The target is the spore protease YyaC from Robinsoniella.

Target sequence: MHSDSLKKTQYINSKEKNAPIVLGEHLLDFLQSPDFSQAPPVFVCIGSDRVTGDSLGPLIGSRLKKQLGRHFPVYGTLDSPIHALNLDEAIQNIKKRHSNNTIIAIDASLGTKRHQGYISIGKGSLLPGAGVEKKLNAVGDVFITGIINTAGRFAHLALQTTRLSTVMHLADCMIDGILLACRYYALDTDSLEALWDFEDLYSPMTALAPTTGATLDAN

Starting binder: GPLTPEQLAKYLKENHGITIRNPREEEVNIIVFIVDESDVEKARKLPLLIKVDGRDYLIQEQIIRRNEKGEIEVTMKAYDVTSMKRR

Modelled complex:
Amino acid sequence: MHSDSLKKTQYINSKEKNAPIVLGEHLLDFLQSPDFSQAPPVFVCIGSDRVTGDSLGPLIGSRLKKQLGRHFPVYGTLDSPIHALNLDEAIQNIKKRHSNNTIIAIDASLGTKRHQGYISIGKGSLLPGAGVEKKLNAVGDVFITGIINTAGRFAHLALQTTRLSTVMHLADCMIDGILLACRYYALDTDSLEALWDFEDLYSPMTALAPTTGATLDAN
Amino acid sequence: GPLTPEQLAKYLKENHGITIRNPREEEVNIIVFIVDESDVEKARKLPLLIKVDGRDYLIQEQIIRRNEKGEIEVTMKAYDVTSMKRR
Repeated sequence: MHSDSLKKTQYINSKEKNAPIVLGEHLLDFLQSPDFSQAPPVFVCIGSDRVTGDSLGPLIGSRLKKQLGRHFPVYGTLDSPIHALNLDEAIQNIKKRHSNNTIIAIDASLGTKRHQGYISIGKGSLLPGAGVEKKLNAVGDVFITGIINTAGRFAHLALQTTRLSTVMHLADCMIDGILLACRYYALDTDSLEALWDFEDLYSPMTALAPTTGATLDAN
Repeated sequence: GPLTPEQLAKYLKENHGITIRNPREEEVNIIVFIVDESDVEKARKLPLLIKVDGRDYLIQEQIIRRNEKGEIEVTMKAYDVTSMKRR
């Protein structure tokens, strides 16, 4: 059963409330498969924030690096993007540094109207910019894409006109699914507690009460 | 299916001695609730994988803050991972 799902691309409607779980299931199957390395996977997130439709990869990369980067290498962030101009060199360097690791490639893509707002995941390399008019080398061993718009003769316009909210909704869903898989995968390791270092946005009642009381009472 | 406020309240009381107030589903998979200040450290030490009514839930995010009423409010995002198969 699992081997069949590993052999072909799965499409997940990001609008379904269980979409992160479905994505997590497929990714976890890859992470546990004997076909792939047992070393931690390396995430390669492709794109840049210069065009809204191309920002999905680096948005995901920035958040994954914050949440997983202590144990799972993550490349391609808003501040340090991997894009067409530096892709080949970046991939060469990543493969040298992580010579025996599964590479998971993450990118935005264009697809059919029916698949707009879907996530694709599958075994095999990602051809970056498949919806844009450029020839780039294939990347990775597993791909995860967010299908941000429809493919057609105006692919560059589709990327430029994609609403940021569309990109962010896809990113949120993809991030949740990837985190579920990686965190559940790590339950079999001694690094469990290190992965779930929740940033408590609120310190234990450090209570800057003078600021609260002084400001309001003075008026 | 998603963890319910009622399931979470029962689990926390029975397994961790935490009594929560006003638990509500803010969004699918997101529950907000109030704890006593004395239970904050217990909330911080919850296991990240919990079993509730025969299903496994992974706590993806927990935010603990003091709200505008001065109450200790916890926002918890948890996903039912029962269908995810580990080797």

All structures and effects here are computed predictions, judged at the binding interface rather than measured.

Does swapping V to D at position 28, Q to D at 60 and E to R at 61 reduce the binder's affinity? V28 touches target K17, Q60 hydrogen-bonds to target D176 and R183, and E61 grazes target F198.

Yes, predicted affinity decreases. D28 and D60 form salt bridges with K17 and R183, but D60 sits near D176 and R61 near target R63. Like-charge repulsion may outweigh the gains.

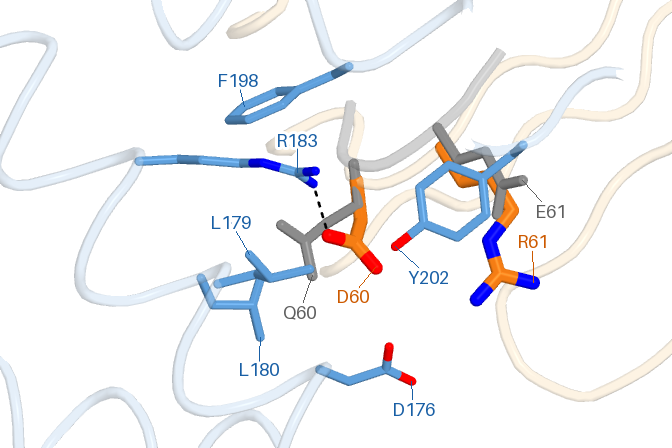
Q to D at 60 and E to R at 61 near target D176 and R183, with old side chains gray, new ones orange and target residues blue. Only one of the repeated predictions is pictured each time, with dashes for its possible hydrogen bonds; only those that persist from model to model count as bonds in the text.

What is the effect of Y to R at position 79? This strand tyrosine rests against target P20, I21 and L180 and hydrogen-bonds to D176.

Predicted affinity falls sharply, and the binder cannot be placed reliably. A flexible, charged side chain probably suits this mostly nonpolar patch poorly.

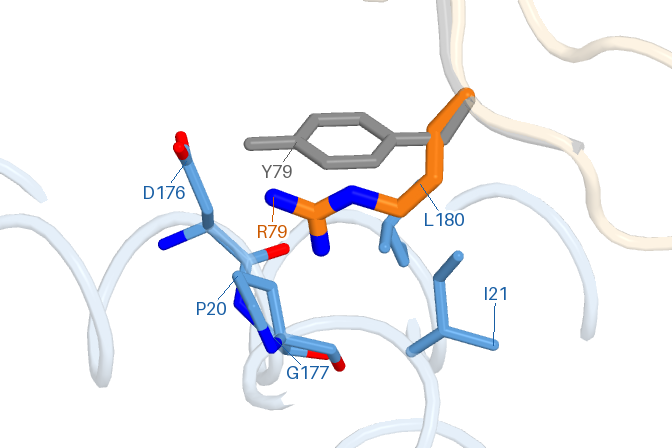
Y to R at 79, overlaid on the parent's pose, near target P20, I21, D176 and L180.

Does L to E at position 48 enhance affinity over the parent sequence? This loop leucine contacts target W196 and F198.

No, predicted affinity is diminished. E48 pairs with target R183, but the binder shifts, losing its R44 salt bridge to target D200 and its L49 contacts with target Y184 and L187. The new charge pair apparently cannot compensate.

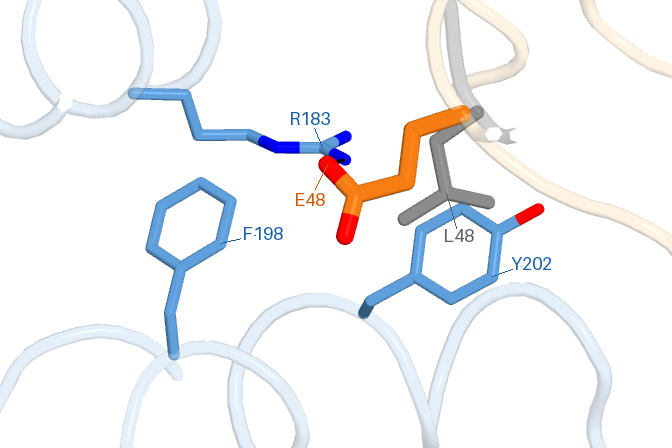
L to E at 48 near target R183 and F198, with the parent overlaid on the new pose.

Does swapping R to K at position 65, R to Y at 66 and D to L at 80 reduce affinity? The arginines touch target Y202 and M205, while D80 brushes target I21.

Yes, predicted affinity drops steeply. No dependable pose emerges, so contacts cannot show which swap is responsible.

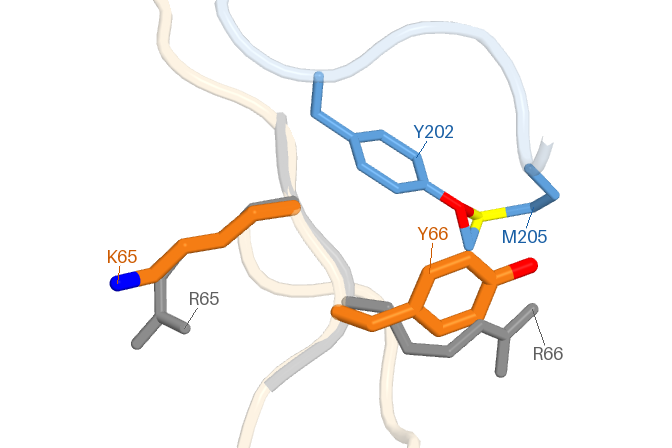
R to K at 65 and R to Y at 66, overlaid on the parent's pose, near target Y202 and M205.

How does L to Y at position 58 affect affinity? This strand leucine nestles among target L180, R183, Y184 and W196.

Predicted affinity decreases. The binder adopts a different pose, with Y58 against target I21, D176 and L180 and hydrogen-bonded to D176. The larger ring may not fit the leucine's site.

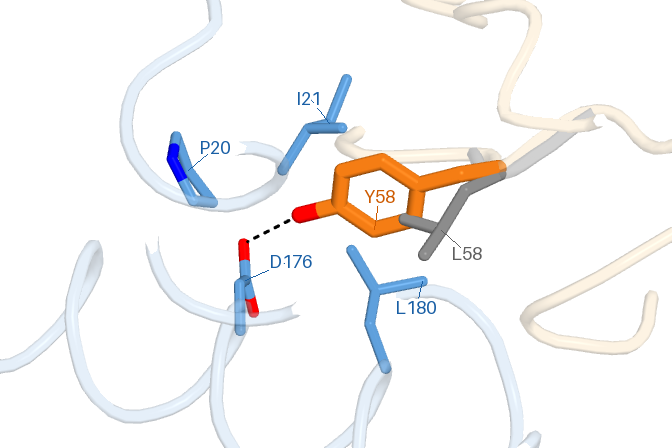
L to Y at 58 near target I21, D176 and L180, with the parent overlaid on the new pose.

Does the design with D to N at position 80 show enhanced affinity? D80 only skims target I21.

No, predicted affinity is comparable, and the parent sequence stays. N80 is equally peripheral, so the charge here seems to matter little.

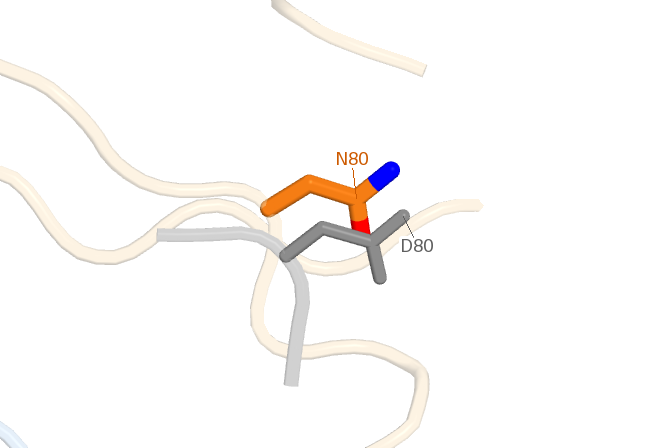
D to N at 80, with no target residue close enough to draw.

Does swapping L to F at position 58, V to Y at 81 and K to R at 85 reduce affinity? L58 and V81 both contact target Y184, and K85's backbone hydrogen-bonds to target Q32.

Yes, predicted affinity falls greatly, and the pose is uncertain. Two added rings may crowd Y184, although no swap is isolated.

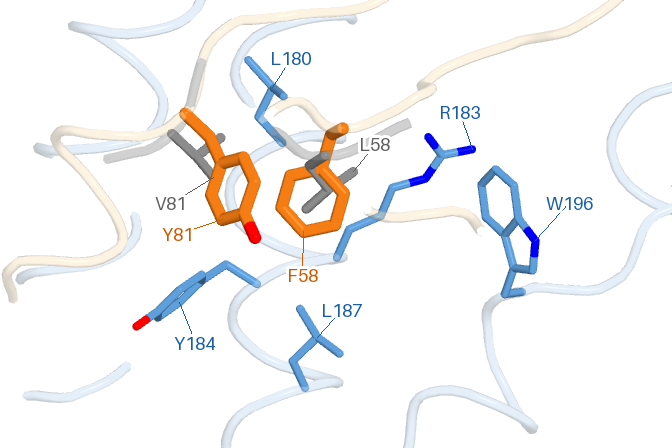
L to F at 58 and V to Y at 81 near target L180, R183 and Y184.

What is the effect of Y to H at position 79, where tyrosine covers target P20, I21 and L180 and bonds to D176?

Predicted affinity decreases. H79 retains I21 and L180 but loses P20 and the hydrogen bond, although binder R66 gains a bond to target Y202. A ring seems to preserve part of the fit that arginine loses, while tyrosine's reach completes it.

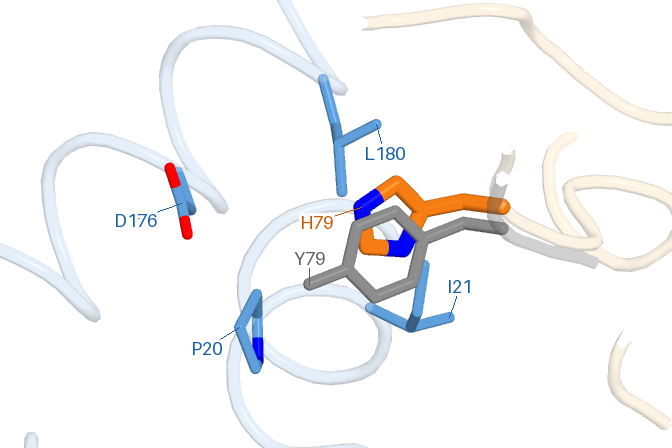
Y to H at 79 near target P20, I21, D176 and L180.

Does I to Y at position 64 enhance affinity? This strand residue lightly contacts target D200 and Y202.

No, predicted affinity is comparable, so the swap is not kept. The binder shifts, yet Y64 only grazes target Y202 and S203, apparently burying little extra surface.

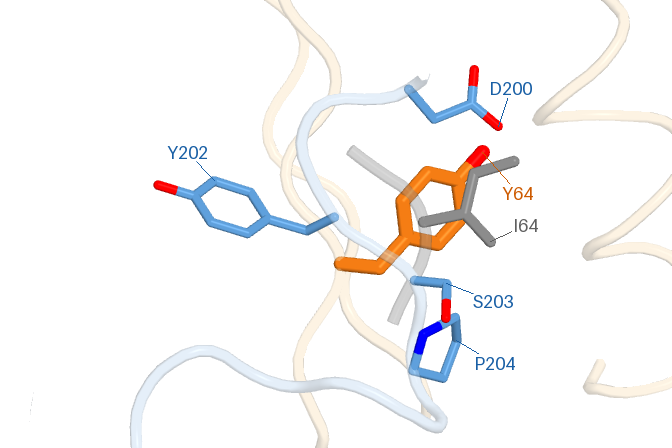
I to Y at 64 near target D200, Y202 and S203.

Does swapping R to H at position 44, E to I at 61 and V to N at 81 reduce affinity? Helical R44 forms a salt bridge with target D200, E61 brushes target F198, and V81 leans on target Y184.

Yes, predicted affinity drops sharply, with no trustworthy placement. Losing the charge pair or putting a polar group against Y184 could each contribute.

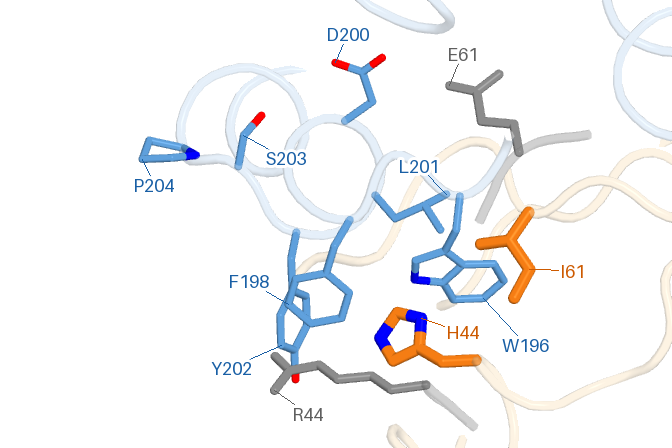
R to H at 44 and E to I at 61 near target F198 and D200.

How does L to K at position 58 affect affinity? The leucine lies among target L180, R183, Y184 and W196.

Predicted affinity decreases greatly, and the pose is unresolved. Lysine would bring positive charge into a largely nonpolar site beside R183. Together with the tyrosine result, this suggests that the site selects for both compactness and hydrophobicity.

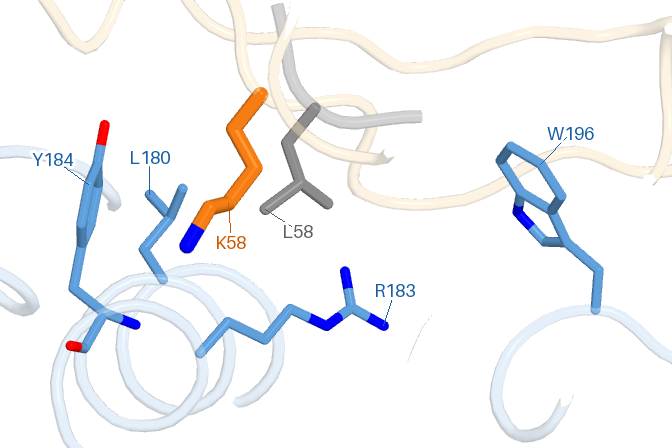
L to K at 58 near target L180, R183, Y184 and W196.

Does I to T at position 63 enhance affinity over the parent sequence? This strand isoleucine contacts target L201.

Yes, predicted affinity is enhanced, and this design becomes the parent sequence. T63 makes no lasting target contact, and binder E61 moves near the like-charged target D176. The contacts do not explain the gain.

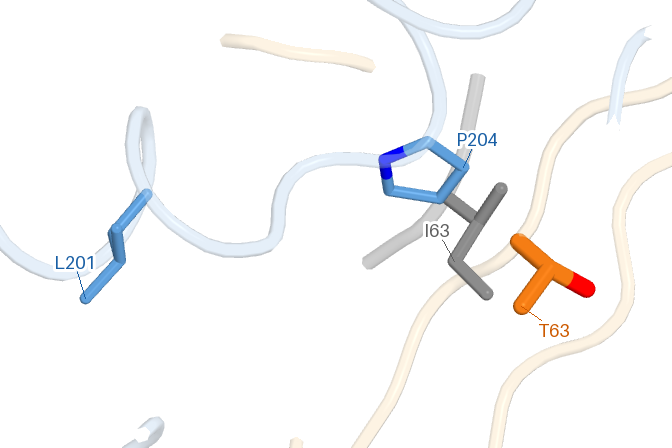
I to T at 63 near target L201 and P204.

Does swapping L to R at position 49, I to V at 64 and M to V at 84 reduce affinity? L49 touches target Y184 and L187, I64 has no persistent contact, and M84 spans target G24, E25, L28, L180 and Y184.

Yes, predicted affinity falls steeply, without a reliable pose. Adding charge at 49 and shortening 84 may both disrupt packing around Y184.

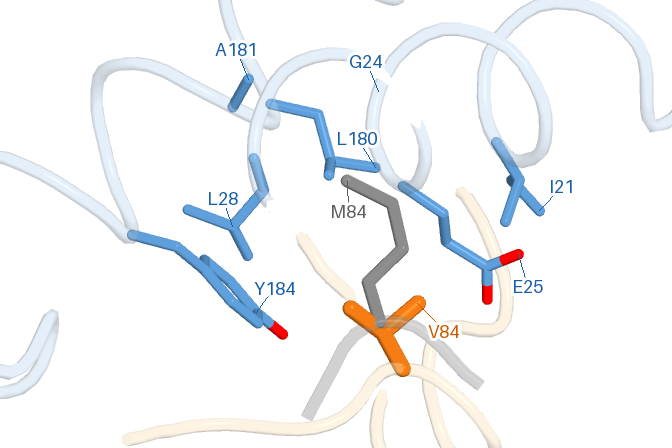
M to V at 84 near target G24, E25, L28 and Y184.

What is the effect of Q to N at position 60? The strand glutamine touches target L179 and L180 and hydrogen-bonds to R183 and the backbone of D176.

Predicted affinity increases greatly, and the swap joins the parent sequence. N60 gives up the side-chain bond to R183 but adds one to L180's backbone, keeping its other contacts. Binder E61 also gains a salt bridge with target R63, and binder K77 settles against D176. The shorter amide probably fits this helix better, without the charge that aspartate brought near D176.

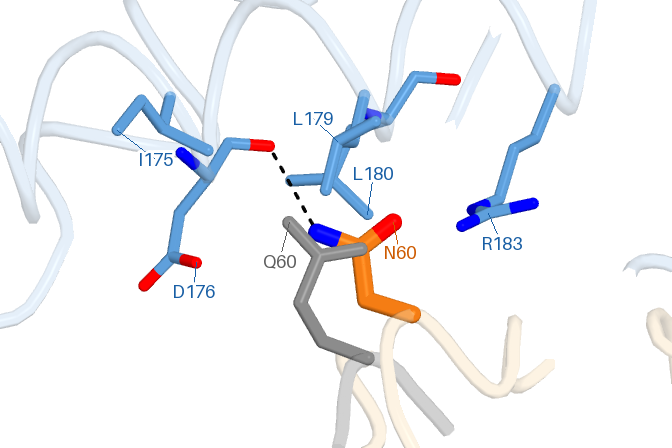
Q to N at 60 near target D176, L179, L180 and R183.

Does swapping L to A at position 49, R to A at 65 and K to M at 85 enhance affinity? L49 contacts target Y184 and L187, R65 grazes target Y202, and K85's backbone bonds to target Q32.

No, predicted affinity is greatly diminished. A49 scarcely reaches L187, A65 loses contact, and M85 lies against Y184. The binder shifts, separating its L58 from target R183 and its V81 from Y184, and breaking N60's bond to target L180. These combined losses likely outweigh methionine's new contact.

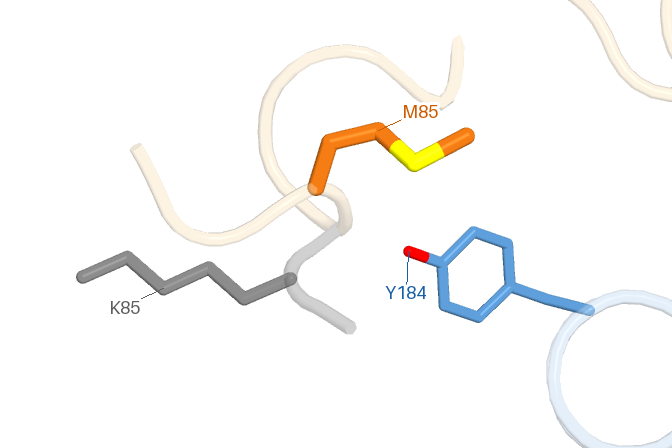
K to M at 85 near target Y184.

Does swapping N to F at position 29, I to A at 64 and M to F at 84 reduce affinity? N29 has no stable contact, I64 now touches target Y202 and shares a backbone hydrogen bond with it, and loop residue M84 meets target G24, E25, L28 and Y184.

No, predicted affinity increases, and all three swaps enter the parent sequence. F29 reaches target K17, A64 meets target F198, and F84 adds target L180 to methionine's contacts. As the binder shifts, its V40 and R44 meet F198 and its I72 meets target L201, while L48 leaves F198 and E61 loses both its salt bridge and its proximity to D176. Broader nonpolar packing may explain the gain, but no single swap can be credited.

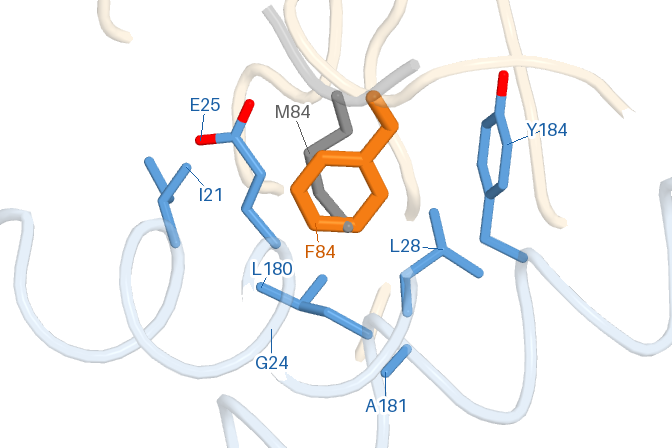
M to F at 84 near target G24, E25, L28, L180 and Y184.

How does swapping L to R at position 58, E to D at 61 and R to T at 65 affect affinity? L58 contacts target L180, R183 and Y184, E61 brushes target R183 and W196, and R65 skims target L201.

Predicted affinity decreases greatly. R58 keeps L180 and R183 but loses Y184, D61 loses contact, and T65 stays peripheral. Binder V81 also leaves Y184, though binder R86 bonds to its backbone. Charge at 58 is a plausible cause, echoing lysine, but it is not isolated.

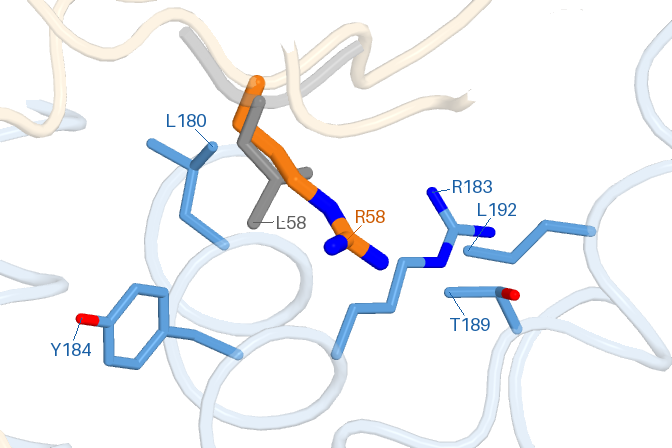
L to R at 58 near target L180, R183 and Y184.

The best design overall carries N to F at 29, Q to N at 60, I to T at 63, I to A at 64 and M to F at 84. Its modelled interface is confident, and its predicted affinity is far above the starting binder's.

Final binder: GPLTPEQLAKYLKENHGITIRNPREEEVFIIVFIVDESDVEKARKLPLLIKVDGRDYLINEQTARRNEKGEIEVTMKAYDVTSFKRR

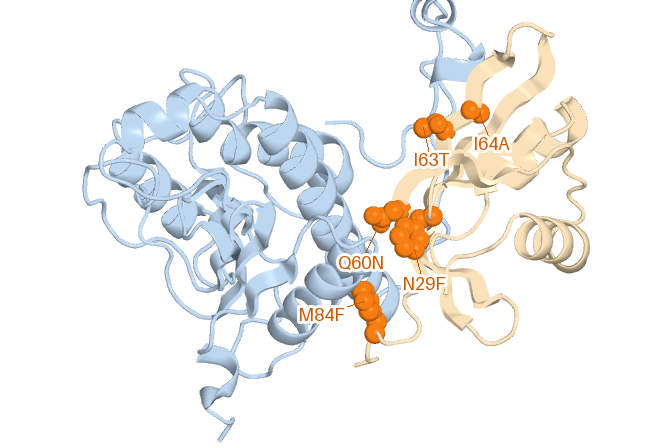
The final complex, with the target pale blue, the binder pale orange and side chains that differ from the start as orange spheres.

The predictions favor nonpolar coverage of the target's helical surface around L180 and Y184, supplied by binder L49, L58, V81 and F84. Position 58 does best with leucine, while 84 accommodates an aromatic ring. Tyrosine at binder 79 covers target P20 and I21 while bonding to D176, which also pairs with binder K77. At binder 60, a short, neutral amide that bonds to the target's backbone is favored. Binder V40, R44, L48 and A64 help cover the target loop containing W196 and F198, while positions 63 and 80 tolerate small polar residues.

The predictions argue against charge at 48 or 58, a bulky ring at 58 and replacing the tyrosine at 79. Combined swaps also caution against shrinking or charging 49 and placing an acid near target D176. In these models, a new salt bridge does not make up for disturbed nonpolar packing.